Mutating a minibinder against ribosomal silencing factor RsfS

Our target is RsfS, a bacterial protein that keeps the ribosomal subunits from joining. Its sequence is: MVSLTPADNREKAFLCARAALDHKAVDLVILEVKNLSSFTDYFIICSGNSDRQVQAIASHLEEKLGQGGIRPLSIEGKREGRWVLLDYGDVIIHVFYQPVREFYDLERLWSDAPRIELPQPRLHHREEA

We begin with this 63-residue minibinder: MKVIVMKIRNQLALFYRKDGKLVEIPINSESDASGRVTDEDYEEARKIAEELGAEYHLLFPDQ

Computed backbone of the complex, before any changes:
Amino acid sequence: MVSLTPADNREKAFLCARAALDHKAVDLVILEVKNLSSFTDYFIICSGNSDRQVQAIASHLEEKLGQGGIRPLSIEGKREGRWVLLDYGDVIIHVFYQPVREFYDLERLWSDAPRIELPQPRLHHREEA
Amino acid sequence: MKVIVMKIRNQLALFYRKDGKLVEIPINSESDASGRVTDEDYEEARKIAEELGAEYHLLFPDQ
């Protein structure tokens, strides 16, 4: 893009979300938290079905985003694979083992945040089965 | 009530909802010249949760 604006952080959130989905993250939501929190603009919350899948998703995010020059400022919780927090500055990614996500319920904590829809590939509009 | 703690850029922040609003409390240990989160920072988070009367355990990503 020719000009960098706040919309670039939304595009960064989309890139992060797509990278997580590429490695089979499930139940992904994007929350716009810029007016609710002082530390970031977007949360991405998603799940894996095991601690190992959570770790794999987190590693895939690091690798894929790093290929695009996007590096994390910090990563927490990866060793355990229960709740991994990847801090990319204006975007923070939470990768949960699904039962842990339900227990923490971060989405209720930020229930006032607008949910942002990830644009879908347009080829799917006519292929149902 | 649940109180959630996150470590973000070498800083703890504590979060909860009160009266339908999100409350964010940053936690800083002035005794740590390294700028890293310390055991004292986690203990301060626990004490804040106790003062709030939270019935739930303190929740956070593993360090």
């Amino acid at each position: 893009m020719v000009s960098l604006t706040p919309a670039d952080n939304r595009e960064k959130a989309f890139l992060c979300a797509r990278a997580a989905l590429d490695h089979k993250a499930v139940d992904l939501v994007i929350l716009e938290v810029k007016n609710l929190s002082s530390f970031t603009d977007y949360f991405i919350i998603c799940s894996g079905n095991s601690d190992r899948q959570v770790q794999a998703i987190a590693s895939h995010l690091e690798e894929k985003l790093g290929q695009g020059g996007i590096r994390p400022l910090s990563i927490e919780g990866k060793r355990e694979g229960r709740w991994v927090l990847l801090d990319y500055g204006d975007v923070i990614i939470h990768v949960f083992y699904q039962p842990v996500r339900e227990f923490y319920d971060l989405e209720r904590l930020w229930s006032d945040a607008p949910r942002i829809e990830l644009p879908q590939p347009r080829l799917h509009h006519r292929e149902e089965a | 009530m649940k109180v959630i703690v996150m470590k973000i850029r070498n800083q703890l922040a504590l979060f909860y909802r009160k009266d339908g609003k999100l409350v964010e409390i940053p936690i800083n240990s002035e005794s740590d010249a390294s700028g890293r989160v310390t055991d004292e920072d986690y203990e301060e988070a626990r004490k804040i949760a106790e003062e709030l009367g939270a019935e739930y355990h303190l929740l956070f990503p593993d360090q």

The site on RsfS spans a loop bearing Ser37, Ser38 and Phe39, strands bearing Glu76, Trp83, Leu85 and Asp87, and helical residues including Phe103, Tyr104, Leu109 and Trp110. All structures and binding changes here are computed, not measured in a laboratory. Each step mutates the template, meaning the best binder so far.

Step 1 is p.Pro26Val + p.Leu58Glu + p.Leu59Ala. Binder strand residues Pro26 and Leu58 make no lasting contact, while loop residue Leu59 rests on target Phe103 and Tyr104. Is predicted affinity enhanced over the template?

Result: Yes, enhanced in the prediction, and this becomes the template. Val26 meets target Phe39, the Glu58 backbone hydrogen-bonds to Tyr104, and Ala59 lies against Trp83. Binder His57 and Phe60 also gain contacts, suggesting that this segment settles differently, though no single mutation can take the credit.

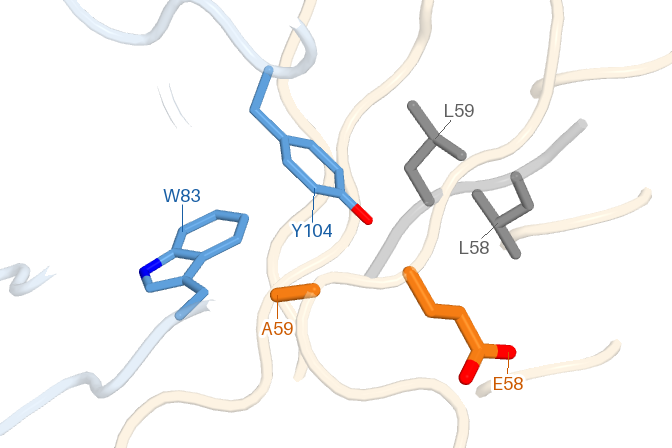
p.Leu59Ala and p.Leu58Glu near target Trp83 and Tyr104, with the old binder overlaid on the new pose, old side chains gray, new ones orange and target residues blue. Each close-up shows one of several predicted models, with close polar atoms joined by dashes; only those that persist from model to model count as bonds in the text.

Step 2 is p.Ile4Thr + p.Arg17Asn. In strand 1, Ile4 touches target Trp83, Tyr104 and Leu109; in strand 2, Arg17 engages target Arg108, Leu109 and Ser111 and forms a salt bridge with Asp112. Should we expect binding to be kept, gained or lost?

Result: A loss is expected, so the template stays. Thr4 only grazes its neighbours, and Asn17 makes hydrogen bonds but no salt bridge. Either change could be responsible.

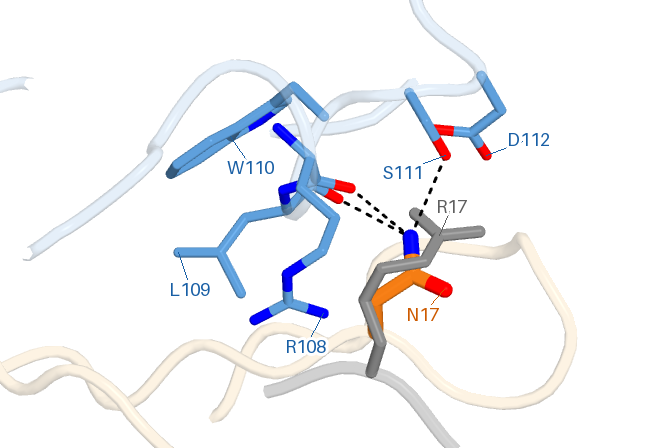
p.Arg17Asn beside target Arg108 through Asp112.

Step 3 is p.Arg17Ile + p.Asp62Asn. Arg17 pairs with target Asp112, while loop residue Asp62 sits near the similarly charged target Glu80. Which way does predicted binding move?

Result: Downward in the model. Ile17 retains only target Leu109, and Asn62 brushes Arg79 and Glu80. Losing arginine's polar contacts may outweigh any relief from repulsion.

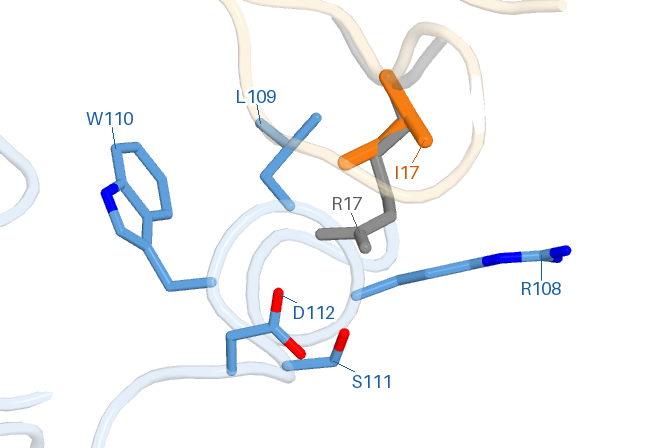
p.Arg17Ile beside target Arg108 through Asp112.

Step 4 is p.Arg9Glu. Loop residue Arg9 hydrogen-bonds to the target backbone at Phe39 and Gly89, leans on Leu73 and forms a salt bridge with Asp87. Does the mutation damage modelled binding?

Result: It does; modelled binding suffers badly. Those contacts vanish, and Glu9 places its negative charge near target Asp87, probably turning attraction into repulsion.

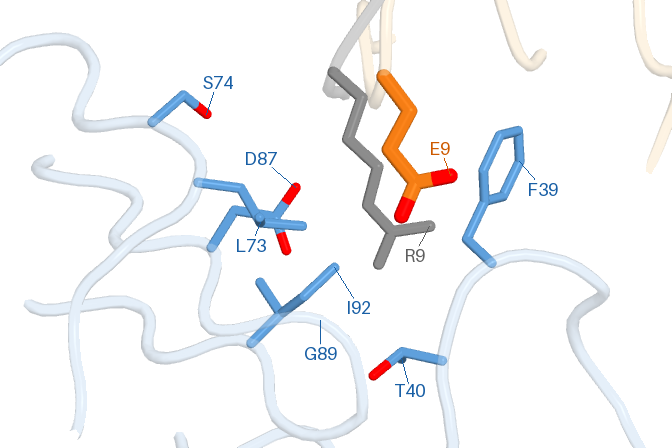
p.Arg9Glu among target Phe39, Leu73, Asp87 and Gly89.

Step 5 is p.Phe15Trp + p.Arg17Ser. In strand 2, Phe15 lies against target Phe39, Leu109 and Trp110, and Arg17 pairs with Asp112. Is this predicted to bind more strongly than the template?

Result: Yes, it is predicted to be stronger, and both mutations are carried forward. Trp15 leaves target Phe39 but reaches Phe43 and Leu106 while keeping Leu109 and Trp110. Ser17 hardly makes contact. The larger ring plausibly fills this hydrophobic patch better, although it is not tested alone; in its company, Arg17 is dispensable.

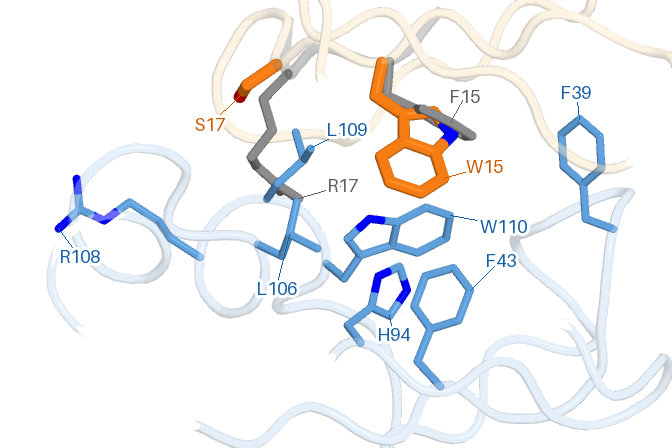
p.Phe15Trp and p.Arg17Ser with target Phe39, Phe43, Leu106, Leu109 and Trp110.

Step 6 is p.Phe60Pro. Loop residue Phe60 covers target Glu76, Gly77, Trp83 and Leu85. Does the variant show enhanced computed affinity?

Result: No, computed affinity is diminished. Pro60 touches the same residues, but binder Lys7 loses its salt bridge to target Glu76, and binder Ile4 and Ile8 lose some packing. Proline's small, rigid ring may shift how strand 1 sits.

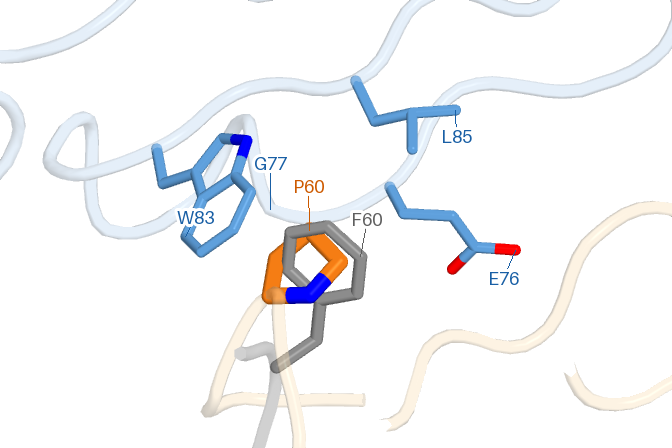
p.Phe60Pro against target Glu76, Gly77, Trp83 and Leu85.

Step 7 is p.Lys2Thr + p.Phe60Trp. Lys2, in strand 1, rests on target Phe103, and Phe60 on the patch around target Trp83. Is the variant likely to keep, gain or lose binding?

Result: It is predicted to lose binding. Trp60 keeps the patch and adds a hydrogen bond to the target Trp83 backbone, but Thr2 lets go of Phe103, and binder Trp15 of Leu109. These losses may outweigh the additions.

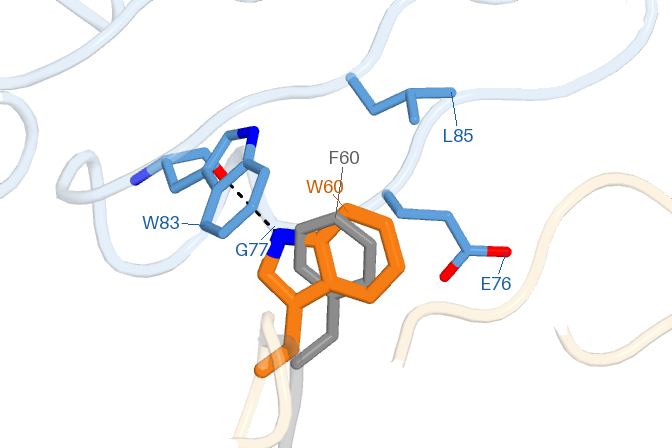
p.Phe60Trp against target Glu76, Gly77, Trp83 and Leu85.

Step 8 is p.Ile4Tyr. In the present template, Ile4 nestles against target Trp83 and Tyr104. In which direction does binding move?

Result: Sharply downward, by prediction. Tyr4 hydrogen-bonds to the target Tyr104 backbone and reaches Leu106 and Leu109, but leaves Trp83, while binder Lys2 loses Phe103. The ring is probably too bulky to preserve the fit, so new contacts need not mean a better interface.

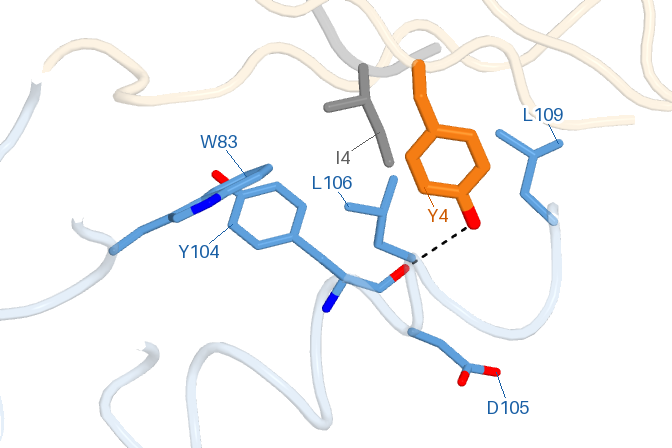
p.Ile4Tyr with target Trp83, Tyr104, Leu106 and Leu109.

Step 9 is p.Ala13Tyr + p.Leu22Tyr. Ala13, in strand 2, touches target Phe39; Leu22, in strand 3, touches Leu109 and Trp110. Does this pair harm binding?

Result: It does; predicted binding suffers greatly. Both tyrosines keep those partners and Tyr22 adds target Leu36, yet the binder's Lys7 salt bridge goes and its Trp15 loses target Leu106. Crowding by either ring is a reasonable guess.

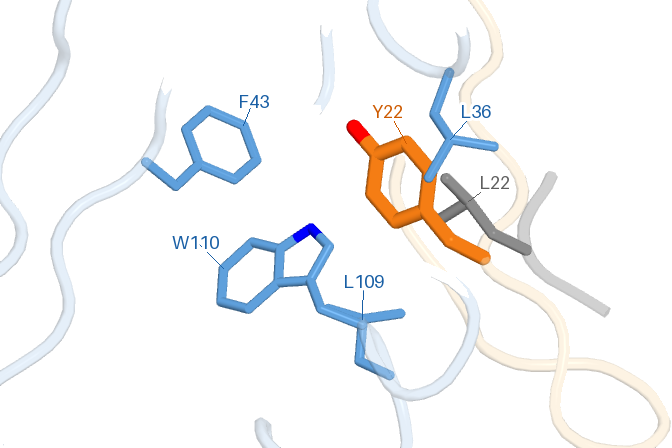
p.Leu22Tyr with target Leu36, Phe43, Leu109 and Trp110.

Step 10 is p.Met6Arg + p.Ala13Val + p.Val26Ala. Met6, in strand 1, lies on target Trp83, while Ala13 and Val26 meet target Phe39. Is this a stronger binder than the template?

Result: No, it is modelled as far weaker. Each position keeps its partner and Arg6 adds target Leu85, but binder Ile8 loses Phe39 and Phe60 slips off Glu76 and Leu85. Burying a charge in hydrophobic surroundings may be costly, though the mutations are not separated.

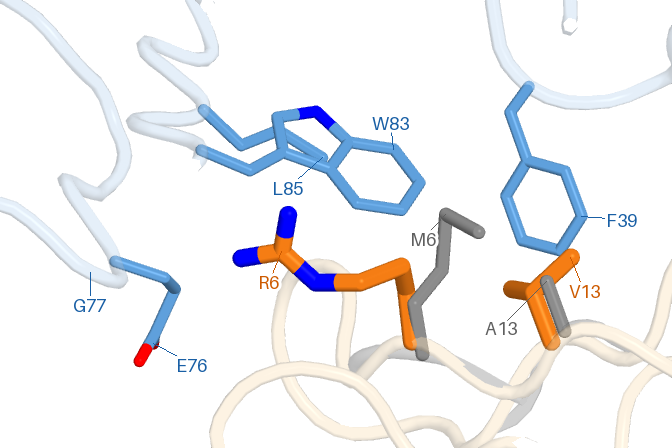
p.Met6Arg and p.Ala13Val with target Phe39, Glu76, Trp83 and Leu85.

Step 11 is p.Arg9Val, at the loop arginine that links to target Asp87 and the nearby backbone. Is affinity enhanced?

Result: No, predicted affinity is diminished. Val9 merely skims target Leu73, Ser74 and Asp87. The loss is smaller than with glutamate, perhaps because valine forfeits the polar contacts without adding repulsion.

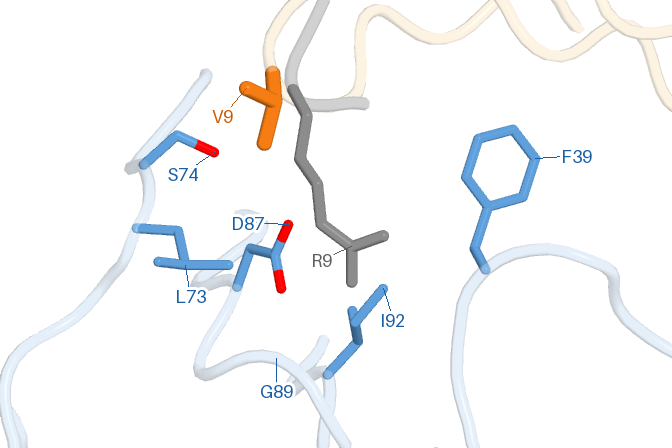
p.Arg9Val near target Leu73, Ser74 and Asp87.

Step 12 is p.Gln11Arg + p.Gln63Val. Gln11, in strand 2, contacts target Phe39, and the terminal Gln63 grazes target Glu76. Would you expect binding to hold, rise or fall?

Result: It is expected to fall. Arg11 still meets target Phe39, and Val63 has no stable partner. These small contact changes do not explain the loss.

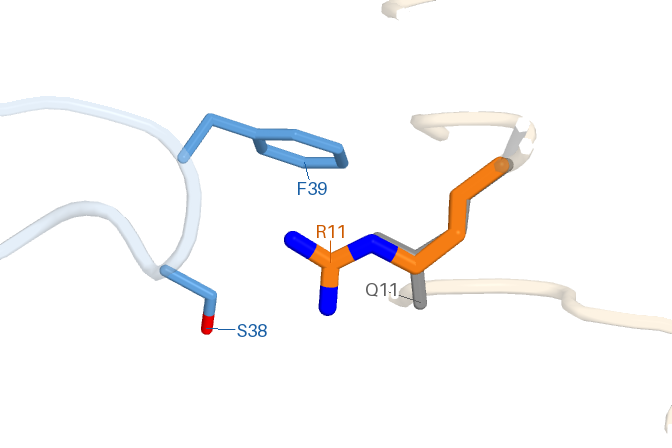
p.Gln11Arg beside target Ser38 and Phe39.

Step 13 is p.His57Val. His57, in strand 4, sits against target Phe103. Where does binding go?

Result: Downward, as computed. Val57 touches target Tyr104 instead, and binder Arg9 loses its packing against Asp87. A flat ring may suit Phe103 better than a short, branched side chain.

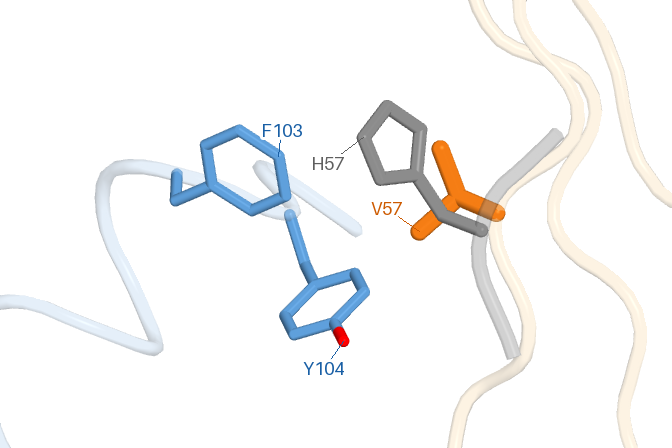
p.His57Val beside target Phe103 and Tyr104.

Step 14 is p.Arg9Glu + p.Leu22Phe + p.Glu24Ala. Arg9 pairs with target Asp87, and Leu22 touches Leu109 and Trp110. Glu24, in strand 3, hydrogen-bonds to target Ser37 and Ser38, including the Ser38 backbone. Is binding damaged?

Result: It is; predicted binding suffers severely. The binder cannot be placed reliably, so its new contacts are unknown. Glu9 is already very harmful alone, leaving the other mutations' share uncertain.

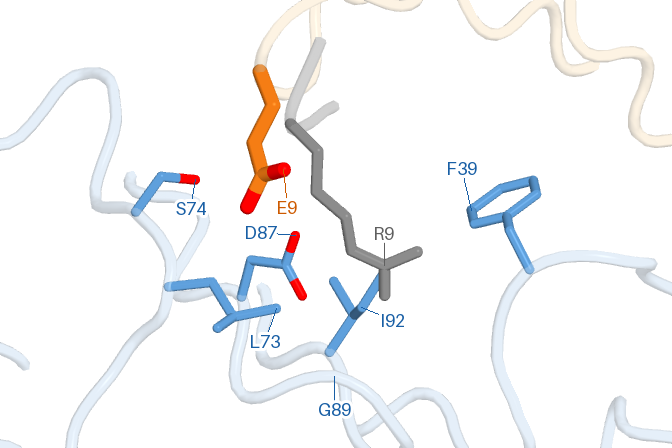
p.Arg9Glu with target Phe39, Leu73, Asp87 and Gly89.

Step 15 is p.Tyr16Phe + p.Glu24Gln + p.His57Ile. Tyr16, in strand 2, brushes target Leu109, Glu24 holds the target's serine loop, and His57 meets Phe103. Does this variant bind more strongly?

Result: No, much more weakly in the prediction. Phe16 changes little, Gln24 loses the bond to the target Ser38 backbone, and Ile57 moves to Tyr104, as valine does. Binder Lys2 and Ile4 also lose their aromatic partners, so the damage may be spread across the interface.

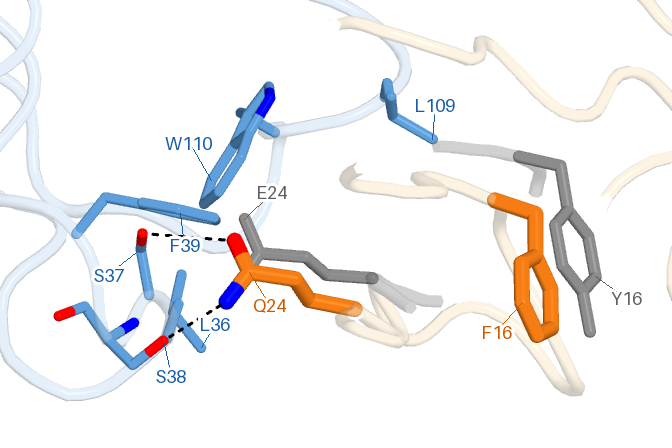
p.Glu24Gln and p.Tyr16Phe with target Ser37, Ser38, Phe39 and Leu109.

Step 16 is p.Lys2Tyr + p.Arg9Asn + p.Leu22Tyr. Lys2 contacts target Phe103, Arg9 pairs with Asp87, and Leu22 lies on Leu109 and Trp110. Does affinity improve on the template's?

Result: No, modelled affinity is greatly diminished. Tyr22 adds target Leu36 and a hydrogen bond to Trp110, but Tyr2 and Asn9 scarcely reach the target. Asparagine, short and neutral, probably cannot do arginine's job, though either tyrosine may contribute.

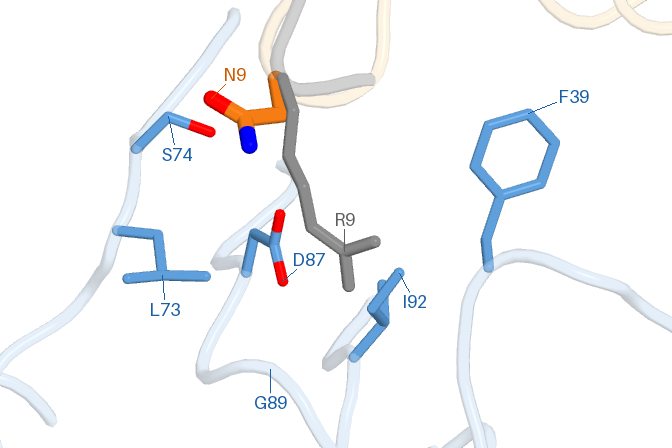
p.Arg9Asn near target Phe39, Ser74, Asp87 and Gly89.

Step 17 is p.Arg9Tyr + p.Glu24Thr + p.Gln63Ala. Arg9 bonds to target Asp87 and Glu24 to the target serines, while Gln63 grazes Glu76. Is binding likely to be kept, gained or lost?

Result: A large loss is predicted, and no trustworthy arrangement of the complex emerges. Disturbing both polar attachments together is a plausible cause.

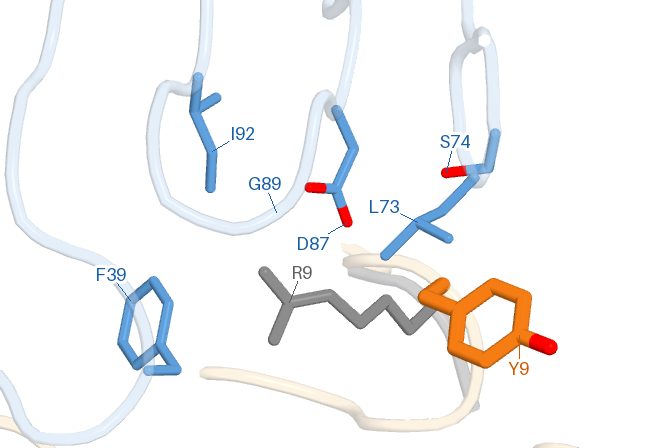
p.Arg9Tyr with target Phe39, Leu73, Asp87 and Gly89.

Step 18 is p.Asp62Arg. Loop residue Asp62 lies near target Glu80, which is also acidic. Which way does binding move?

Result: Upward in the prediction, and this becomes the template. Arg62 finds no lasting partner, but binder Pro61 now rests on target Glu80, while Phe60 leaves Gly77. Relief of repulsion is the likely reason; in step 3, the accompanying mutation may have masked a similar benefit from Asn62.

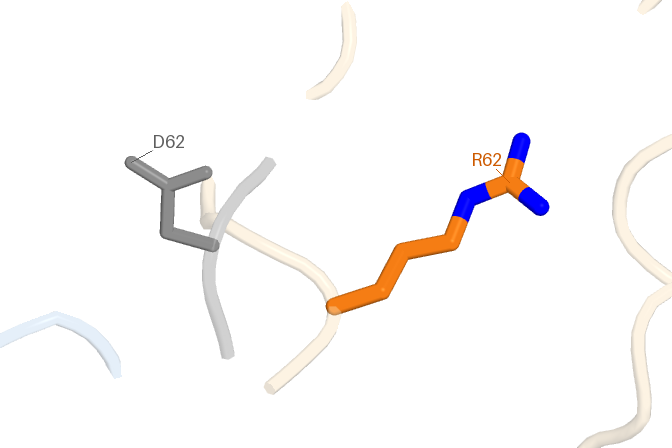
p.Asp62Arg with the old binder overlaid on the new pose and no target residue near enough to draw.

The best design carries p.Phe15Trp + p.Arg17Ser + p.Pro26Val + p.Leu58Glu + p.Leu59Ala + p.Asp62Arg, from steps 1, 5 and 18. It has a confidently modelled interface and is predicted to bind far better than the starting design: MKVIVMKIRNQLALWYSKDGKLVEIVINSESDASGRVTDEDYEEARKIAEELGAEYHEAFPRQ

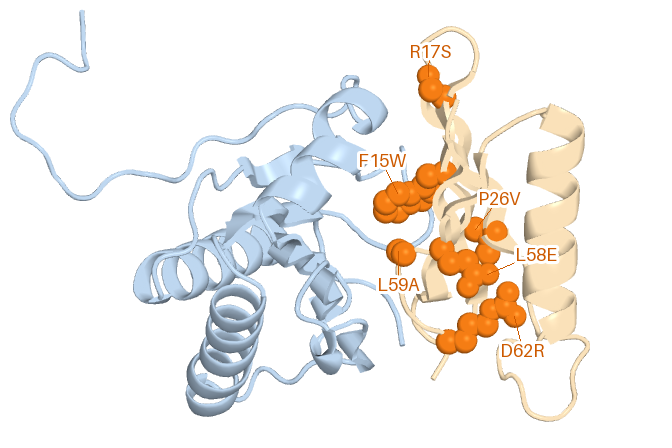
The whole final complex, with the target pale blue, the binder pale orange and side chains that differ from the start as orange spheres.

What, then, does RsfS want from a binder? The predictions favor arginine at binder position 9, long and positive enough to reach target Asp87 and the neighbouring backbone. They favor a compact hydrophobic Ile4 against target Trp83 and Tyr104, His57 against Phe103, and Phe60 over Trp83 and Leu85. With evidence only from combined mutations, they also favor a large aromatic Trp15 in the patch around target Leu106 and Trp110, nonpolar Met6 and Leu22, small Ala13 and Val26 at target Phe39, Glu58 with Ala59, and Glu24 at the target's serine loop.

The predictions argue against negative charge at binder positions 9 and 62, which face acidic target residues, and against tyrosine at 4, valine at 57 or proline at 60. More tentatively, they discourage a charge at 6 and bulky rings at 13 and 22.